# Nanobody variants against a DUF427 domain-containing protein

Target, a DUF427 domain-containing protein from Acuticoccus: MPNPAPGFRARPDHKVLVDSGPDAVTVRYGDAIVAASTAGLVVREDGYPARAYVPRDDVDVQLIPSEHTTYCPFKGRTVYFHVTVAGTRLADAAWSYPEPYDEMERIAGHVAFDDRFEIAIG

Starting nanobody, numbered sequentially along its chain: ELQLVESGGGLVQAGGSLTVSCAASGFTFSKVPMGWSRQAPGKERELVAYIFSEGKAIYEDTVKGRFTISRDNAKNTLYLQMNSLKPEDTAMYYCARFADGPGGPDYWGQGTQVTVSG

This is the structural model for those sequences.
């Protein structure tokens, strides 16, 4: 069933590009590795810094579902996770798009992390 | 402290019009997208309308052509003008702040009730 993103009708010039990442994406919290993947994606979107998305299976820490949700008109409904790492619980620190719009289907099954994490791409 | 305060709800006859508003504080209103969601009894909360910081709008299909979202960035105020109201529009209407991309907003405030009779 087609699920096109409504954002592109309102902003046809808005660019969101999904690239295969470099050889490695590593997500850290202090000395702790949160995720490490050779199958990460890099989302490049007008007006925002590039954001890494890693396959859920490559996340090495507990992700606890949150009741927090939001919305992106280019990607879809956003669900959040609390991240537990190194004895610390980081509220709403990671997110995913469980049913992304057609234009963003590649990020299905992937998780992104907020700016509290150190994210190395490359 | 981030606050979103909705107002303007009430009882209205089918076919009528109503404007709800949302006063925002505690963040740079002019730089973030905003929206309205609603929740009818026994239903999930649904997005009604979304407005980019520069004023371009997106609507759910069931309200397109009847509802108009707008913003006054100088007054930090979000509006939803609802025309041709139907009983199925009866719901609690919530003002929402959305971030472009991840880390988006919580819904704030208690909402404002819109009840459409007839």
């Amino acid at each position: 069933m087609p699920n096109p993103a409504p954002g592109f009708r309102a902003r046809p010039d808005h660019k969101v590009l999904v690239d295969s990442g470099p050889d490695a994406v590593t997500v850290r919290y202090g000395d702790a590795i949160v995720a490490a993947s050779t199958a990460g994606l890099v989302v490049r979107e007008d007006g925002y810094p590039a954001r890494a998305y890693v396959p859920r299976d490559d996340v090495d820490v507990q992700l606890i579902p949150s009741e927090h949700t939001t919305y992106c008109p280019f990607k879809g409904r956003t669900v959040y996770f609390h991240v537990t790492v190194a004895g610390t619980r980081l509220a709403d620190a990671a997110w995913s798009y469980p049913e992304p719009y057609d234009e963003m289907e590649r990020i299905a099954g992937h998780v992104a992390f907020d700016d509290r994490f150190e994210i190395a791409i490359g | 402290e981030l606050q979103l305060v909705e107002s303007g709800g009430g009882l209205v006859q089918a076919g009528g019009s109503l404007t709800v508003s949302c006063a925002a504080s505690g963040f740079t209103f002019s730089k973030v997208p905003m929206g309205w969601s609603r929740q009818a009894p026994g239903k999930e909360r649904e997005l009604v309308a979304y407005i980019f910081s520069e004023g371009k709008a997106i609507y759910e299909d069931t309200v397109k052509g009847r509802f108009t979202i707008s913003r006054d960035n100088a007054k930090n105020t979000l509006y939803l003008q609802m025309n041709s109201l139907k009983p199925e529009d009866t719901a609690m209407y919530y003002c929402a702040r959305f971030a472009d991309g991840p880390g988006g907003p919580d819904y704030w405030g208690q909402g404002t009730q819109v009840t459409v009779s007839g």

All structures and binding effects here were computed rather than measured, and could be mistaken.

1. With Asp106Gly present in CDR3, the binder's hold on the target was predicted to tighten. Aspartate had only grazed target His68, whereas glycine hydrogen-bonded to it through the backbone, perhaps because losing the side chain let the loop approach. This variant became the running best.

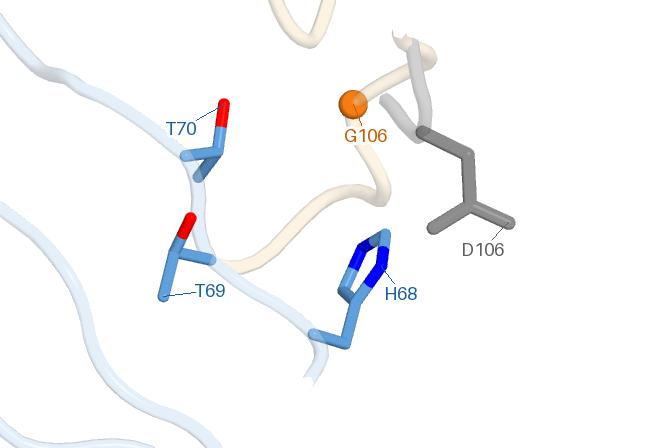
Asp106Gly, with the old residue gray, the new one orange, and target His68, Thr69 and Thr70 blue. Only one of the repeated predictions is pictured each time, with dashes for its possible hydrogen bonds; a bond that most other predictions lack is treated as absent in the text.

2. For the Phe52Lys variant, predicted affinity fell far below the running best, and the mutation was dropped. The CDR2 phenylalanine had nestled against target Ala10, Arg11, Pro73 and Phe74. The variant could not be placed reliably, but a positive charge probably suited this largely nonpolar, arginine-flanked patch poorly.

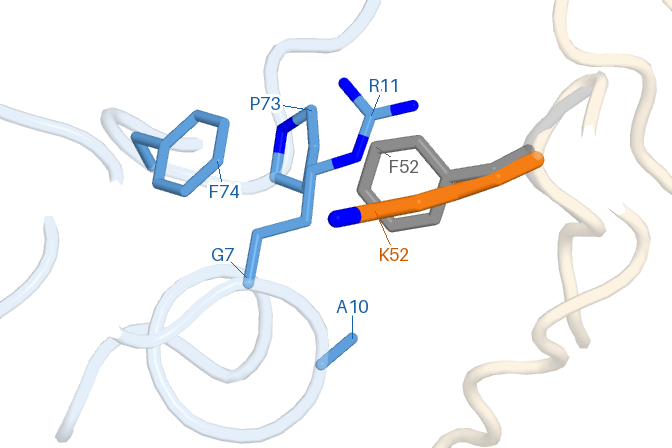
Phe52Lys, overlaid on the earlier pose, with target Ala10, Arg11, Pro73 and Phe74.

3. Next came Asp100Ala/Gly103Thr in CDR3, which greatly raised computed affinity and was kept. The pose shifted: Ala100 lay against target Tyr48, replacing a backbone hydrogen bond to it, and its backbone bonded to target Tyr80. Gly103 had skimmed target Trp95, while Thr103 found no steady partner. Binder Pro102 moved from target Tyr48 to Trp95, and binder Gly101 and Gly106 gained backbone bonds to target Tyr80 and Thr69, respectively. The loop seemed better seated, though neither mutation could be credited alone.

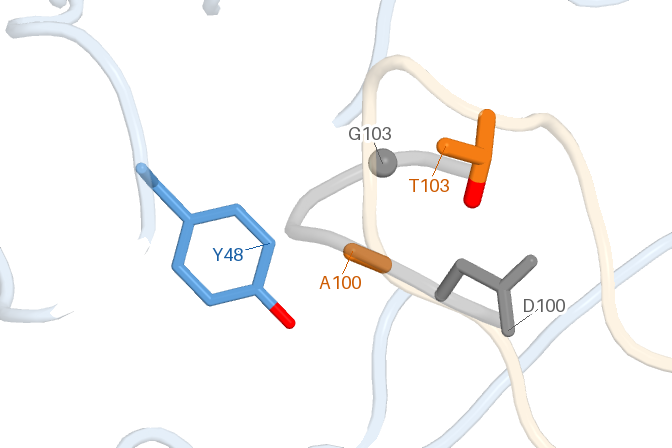
Asp100Ala/Gly103Thr with target Tyr48, the old binder overlaid on the new pose.

4. Once Gly106Glu was introduced, the nanobody became a weaker binder in the model, so glycine stayed. Glutamate traded the backbone bond with target Thr69 for contact with Thr70, a hydrogen bond to the Tyr71 backbone and a salt bridge with Arg77. The pose shifted, however, and binder Lys56 and Ala99 lost hydrogen bonds to target Ala10 and Thr70. That rearrangement may have outweighed the gains.

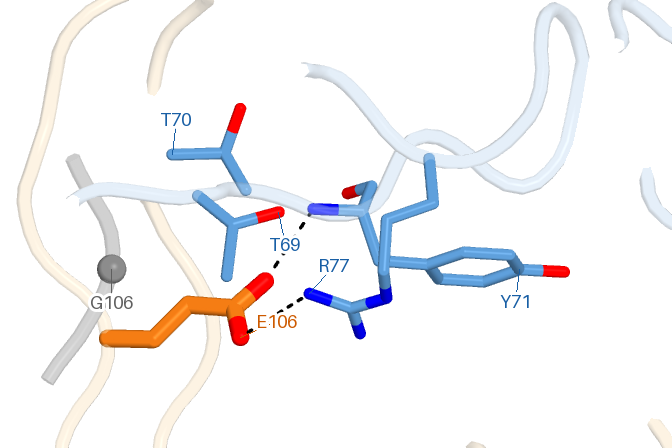
Gly106Glu with target Thr69, Thr70, Tyr71 and Arg77.

5. When Ala99Thr/Gly106Asp was put into CDR3, predicted affinity fell sharply, and the pair was discarded. The original residues had made backbone hydrogen bonds to target Thr70 and Thr69. Larger side chains may have obstructed this close approach, but there was no dependable structure to check.

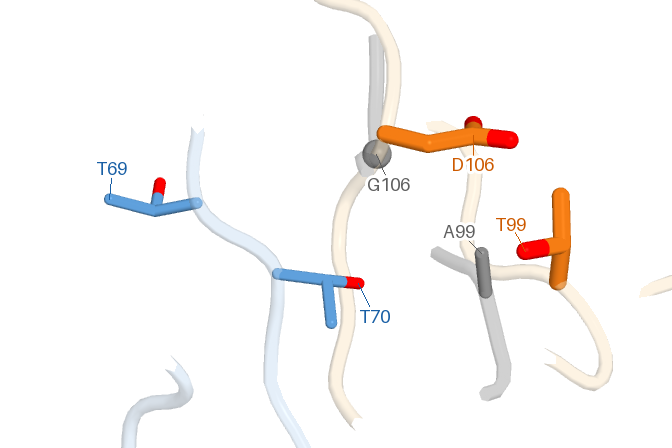
Ala99Thr/Gly106Asp, overlaid on the earlier pose, with target Thr69 and Thr70.

6. The modelled interface after Glu54Asp in CDR2 was plausibly as stable as before. The shorter acid kept the salt bridge with target Arg11, although binder Lys56 lost its bond to the target Ala10 backbone. Charge seemed to matter more than reach. The running best retained Glu54.

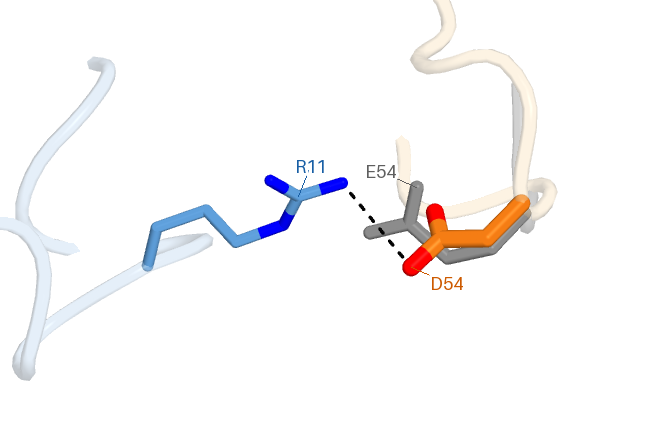
Glu54Asp with target Arg11.

7. With Tyr50Phe/Phe98Arg present, the binder's hold was predicted to loosen greatly, and neither was kept. Tyr50 in CDR2 had rested on target Tyr71 and Pro73, and Phe98 in CDR3 on the same tyrosine. No reliable pose emerged. Placing a charge in this aromatic cluster was a plausible cause, though the lost hydroxyl could also have mattered.

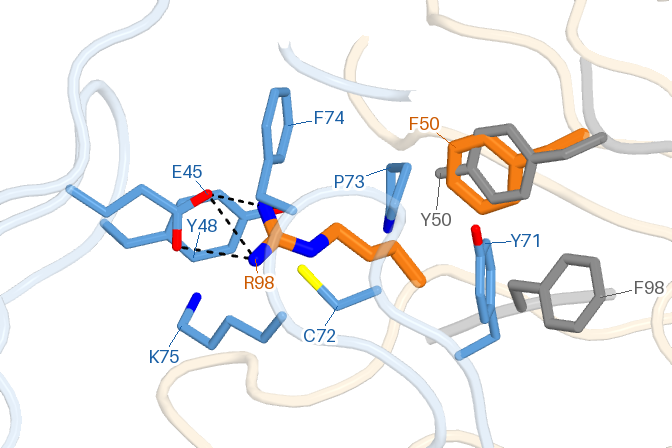
Tyr50Phe/Phe98Arg with target Tyr48, Tyr71, Pro73 and Phe74.

8. For the Phe98Met/Gly104Asp/Pro105Arg/Gly106Glu variant, predicted affinity rose, making it the running best. Within CDR3, Met98 preserved the contact with target Tyr71, while Asp104 gave up glycine's backbone bond to target Tyr80 and made only glancing contacts. Pro105 had lain against target His68, Tyr80 and Asp92; arginine stayed on His68 and formed a salt bridge with Asp92. Glu106 again exchanged target Thr69 for Thr70, the Tyr71 backbone and Arg77. The backbone bond to target Tyr80 passed from binder Ala100 to Pro102. Complementary charges may have helped, but Gly106Glu had been unfavorable alone, so any benefit from it apparently depended on its companions.

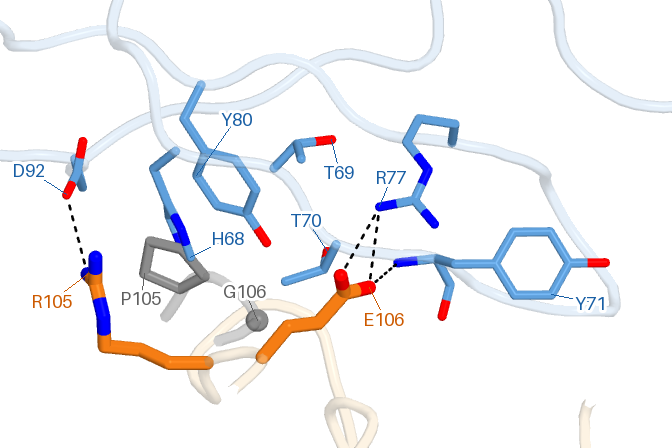
Pro105Arg/Gly106Glu with target His68, Thr70, Tyr71, Arg77 and Asp92.

9. Next came Phe52Trp/Glu54Ser/Thr103Tyr/Arg105Ser, which greatly lowered computed affinity and was rejected. The serines removed the charges paired with target Arg11 and Asp92, while bulkier residues replaced Phe52 by target Pro73 and Phe74, and Thr103 on target Trp95. Lost salt bridges or crowding could have been responsible, but the binding geometry was uncertain.

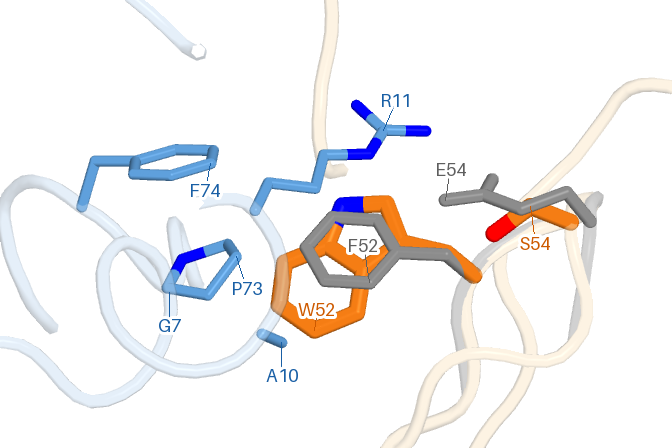
Phe52Trp/Glu54Ser, overlaid on the earlier pose, with target Ala10, Arg11, Pro73 and Phe74.

10. Once Tyr50Trp/Pro102Tyr was introduced, the nanobody became a much weaker predicted binder, and the pair was dropped. Tyr50 had contacted target Tyr71 and Pro73, while Pro102 had sat against target Trp95 with its backbone bonded to Tyr80. The larger rings may not have fitted, although no trustworthy pose was available to show it.

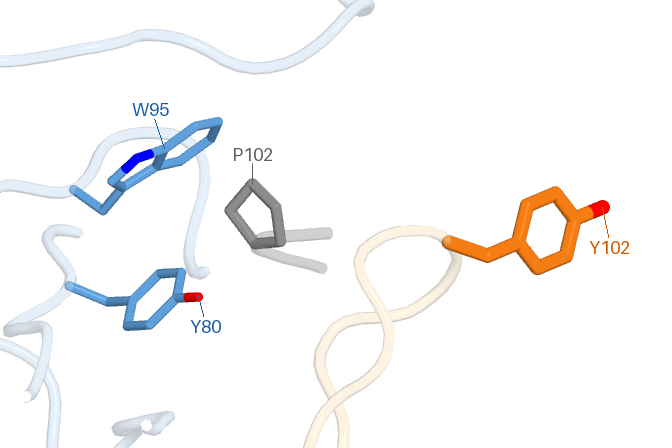
Pro102Tyr, overlaid on the earlier pose, with target Tyr80 and Trp95.

11. When Glu54Tyr/Gly101Pro was put into the binder, expected affinity fell steeply, leaving the running best unchanged. The variant could not be positioned with confidence. Tyrosine removed the charge facing target Arg11. Gly101 had only brushed target Tyr48, but proline may have restricted the CDR3 backbone.

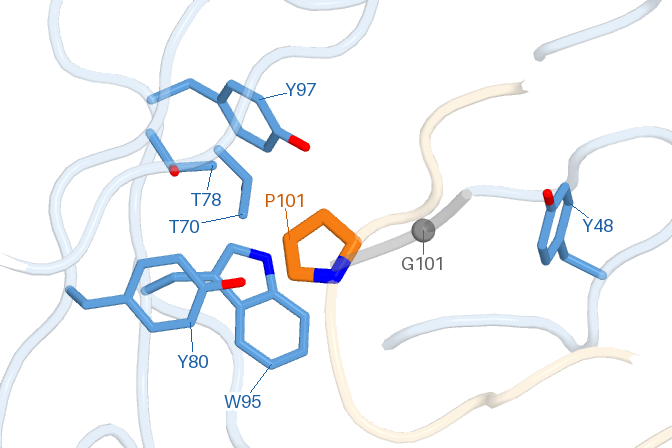
Gly101Pro with target Tyr48, Thr70, Tyr80 and Trp95.

12. The modelled interface after Ala57Leu/Gly101Trp was plausibly less stable, and the variant was set aside. Despite their size, Leu57 in CDR2 and Trp101 in CDR3 remained marginal to target Ala10 and Tyr48. Binder Asp104 gained a backbone bond to target His68, but binder Phe52 lost contact with Ala10 and Pro102 lost its bond to target Tyr80, suggesting an indirect cost.

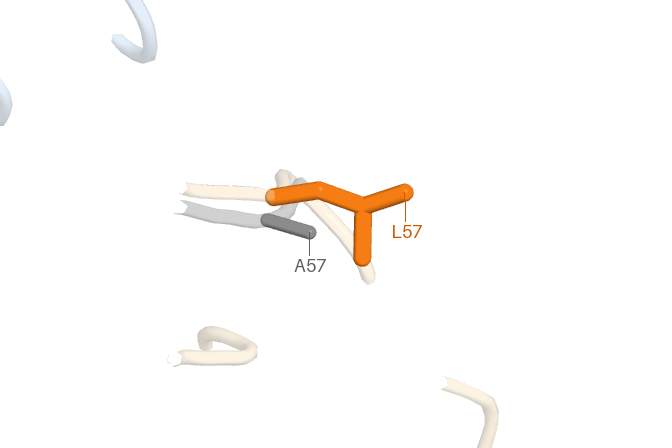
Ala57Leu, with no target residue close enough to be drawn.

13. With Ala100Asp/Glu106Asp present, the binder's hold was predicted to stay about level, and the pair was not adopted. Asp100 bonded to target Tyr48 through its side chain instead of its backbone. Asp106 lost glutamate's bonds to target Tyr71 and Arg77, only skimming Thr69 and Thr70, and binder Met98 lost its Tyr71 contact. The contacts did not readily explain why these losses cost so little.

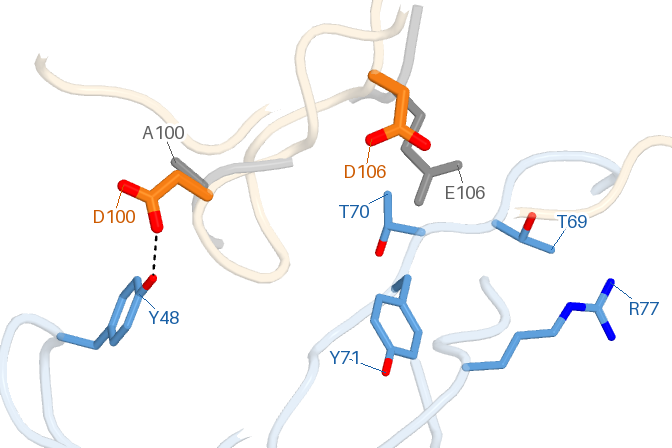
Ala100Asp/Glu106Asp with target Tyr48, Thr70, Tyr71 and Arg77.

14. For the Met98Phe/Glu106Asp variant, predicted affinity fell, and the running best stood. Phenylalanine met target Tyr71 as methionine had. Asp106 kept target Thr70 and the Tyr71 backbone bond but lost the Arg77 salt bridge, and binder Lys56 lost its bond to target Ala10. Shorter reach may have contributed, although Glu106Asp had been tolerated alongside Ala100Asp.

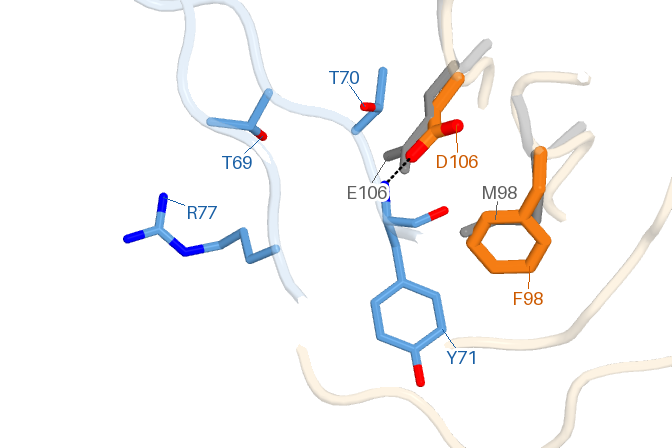
Met98Phe/Glu106Asp with target Thr70, Tyr71 and Arg77.

15. Next came Ala100Ile, which neither raised nor lowered computed affinity appreciably. The hydrogen bond to target Tyr48 survived, presumably because it came from the backbone, while binder Ile58 lost contact with target Pro73. Alanine was retained.

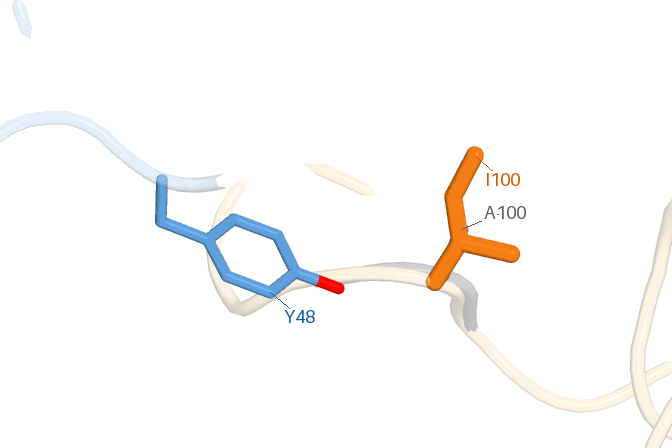
Ala100Ile with target Tyr48.

16. Once Phe52Ile/Ser53Asp was introduced into CDR2, the nanobody became a far weaker binder in the model, and both were discarded. No convincing pose was found. Isoleucine perhaps could not cover target Ala10, Arg11, Pro73 and Phe74 as the flat ring had. Ser53 had scarcely reached target Arg11, but its replacement could also have contributed.

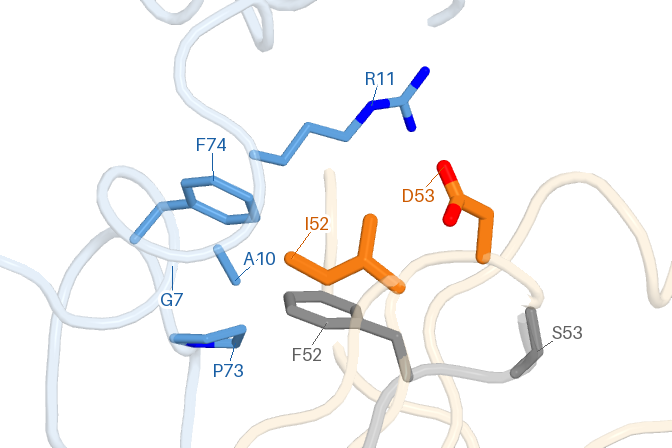
Phe52Ile/Ser53Asp, overlaid on the earlier pose, with target Ala10, Arg11, Pro73 and Phe74.

17. When Glu54Gln/Ala100Phe/Pro102Leu/Arg105His was put into the binder, predicted affinity fell greatly, and the set was dropped. Leu102 kept proline's contacts with target Tyr80 and Trp95, and His105 hydrogen-bonded to target His68. However, Gln54 and His105 lost the salt bridges to target Arg11 and Asp92, plausibly an important cost. Phe100 also lost the bond to target Tyr48, binder Lys56 its bond to Ala10, and binder Thr103 its contact with Trp95.

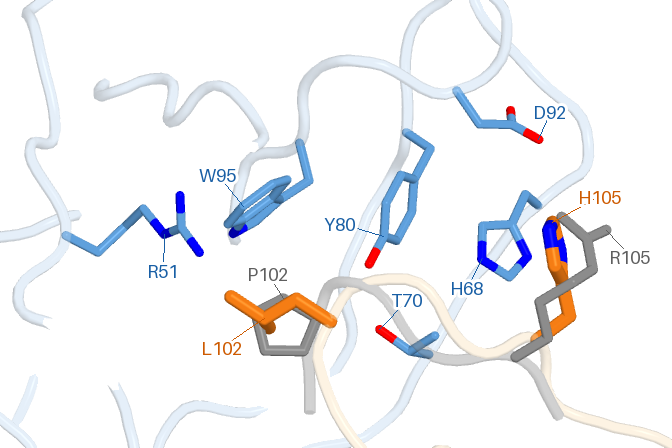
Pro102Leu/Arg105His with target His68, Tyr80, Asp92 and Trp95.

18. The modelled interface after Arg105Tyr/Glu106Tyr was plausibly much less stable, and the pair was not kept. Tyr105 found no lasting contact where arginine had engaged target His68 and Asp92. Tyr106 lay against target Thr69 and Thr70 without glutamate's bonds to Tyr71 and Arg77. Aromatic bulk seemed a poor substitute for charge on this polar surface.

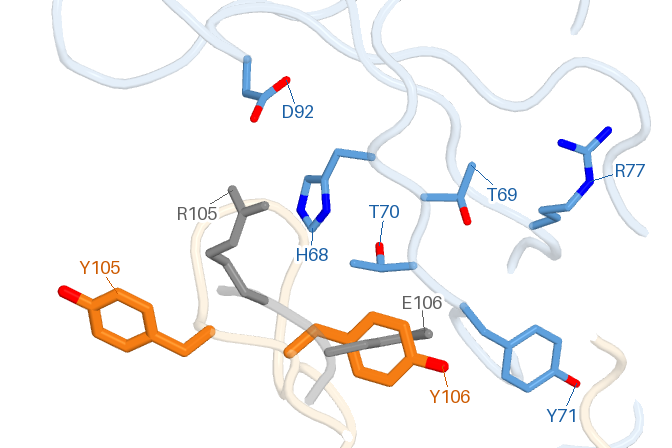
Arg105Tyr/Glu106Tyr with target His68, Thr69, Thr70, Arg77 and Asp92.

The best design overall was variant 8, predicted to bind far better than the start. It carried Phe98Met/Asp100Ala/Gly103Thr/Gly104Asp/Pro105Arg/Asp106Glu, all in CDR3.

Final sequence: ELQLVESGGGLVQAGGSLTVSCAASGFTFSKVPMGWSRQAPGKERELVAYIFSEGKAIYEDTVKGRFTISRDNAKNTLYLQMNSLKPEDTAMYYCARMAAGPTDREYWGQGTQVTVSG

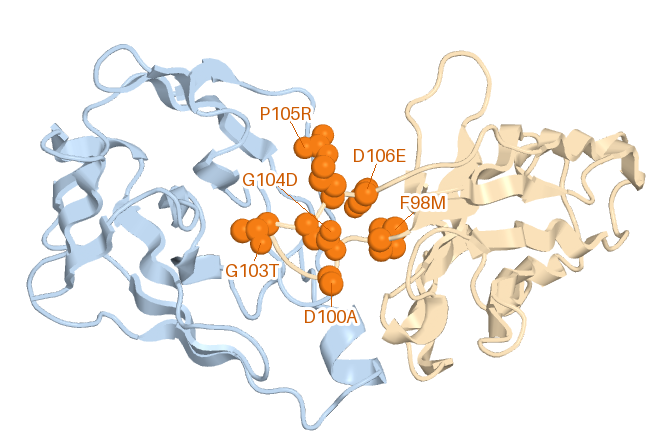
The final complex, with the target pale blue, the binder pale orange and side chains that differ from the start as orange spheres.

In CDR2, the predictions favored Tyr50 against target Tyr71 and Pro73, Phe52 against target Ala10, Arg11, Pro73 and Phe74, and either acid at binder position 54 facing Arg11. Binder Leu47, Lys56 and Ile58 supported this surface but were never varied.

In CDR3, they favored a nonpolar residue at 98 on target Tyr71, a small Ala99 by target Thr70, and Pro102 and Thr103 against target Trp95. Arg105 and Glu106 complemented target Asp92 and Arg77, though their benefit appeared only within a combined change. Binder position 100 accepted alanine or isoleucine.

The predictions argued against replacing Phe52, removing the charges at 54, 105 or 106, and adding bulk at 50, 101 or 102. Apart from Phe52Lys, these cautions rested on variants with several mutations, so individual contributions remained uncertain.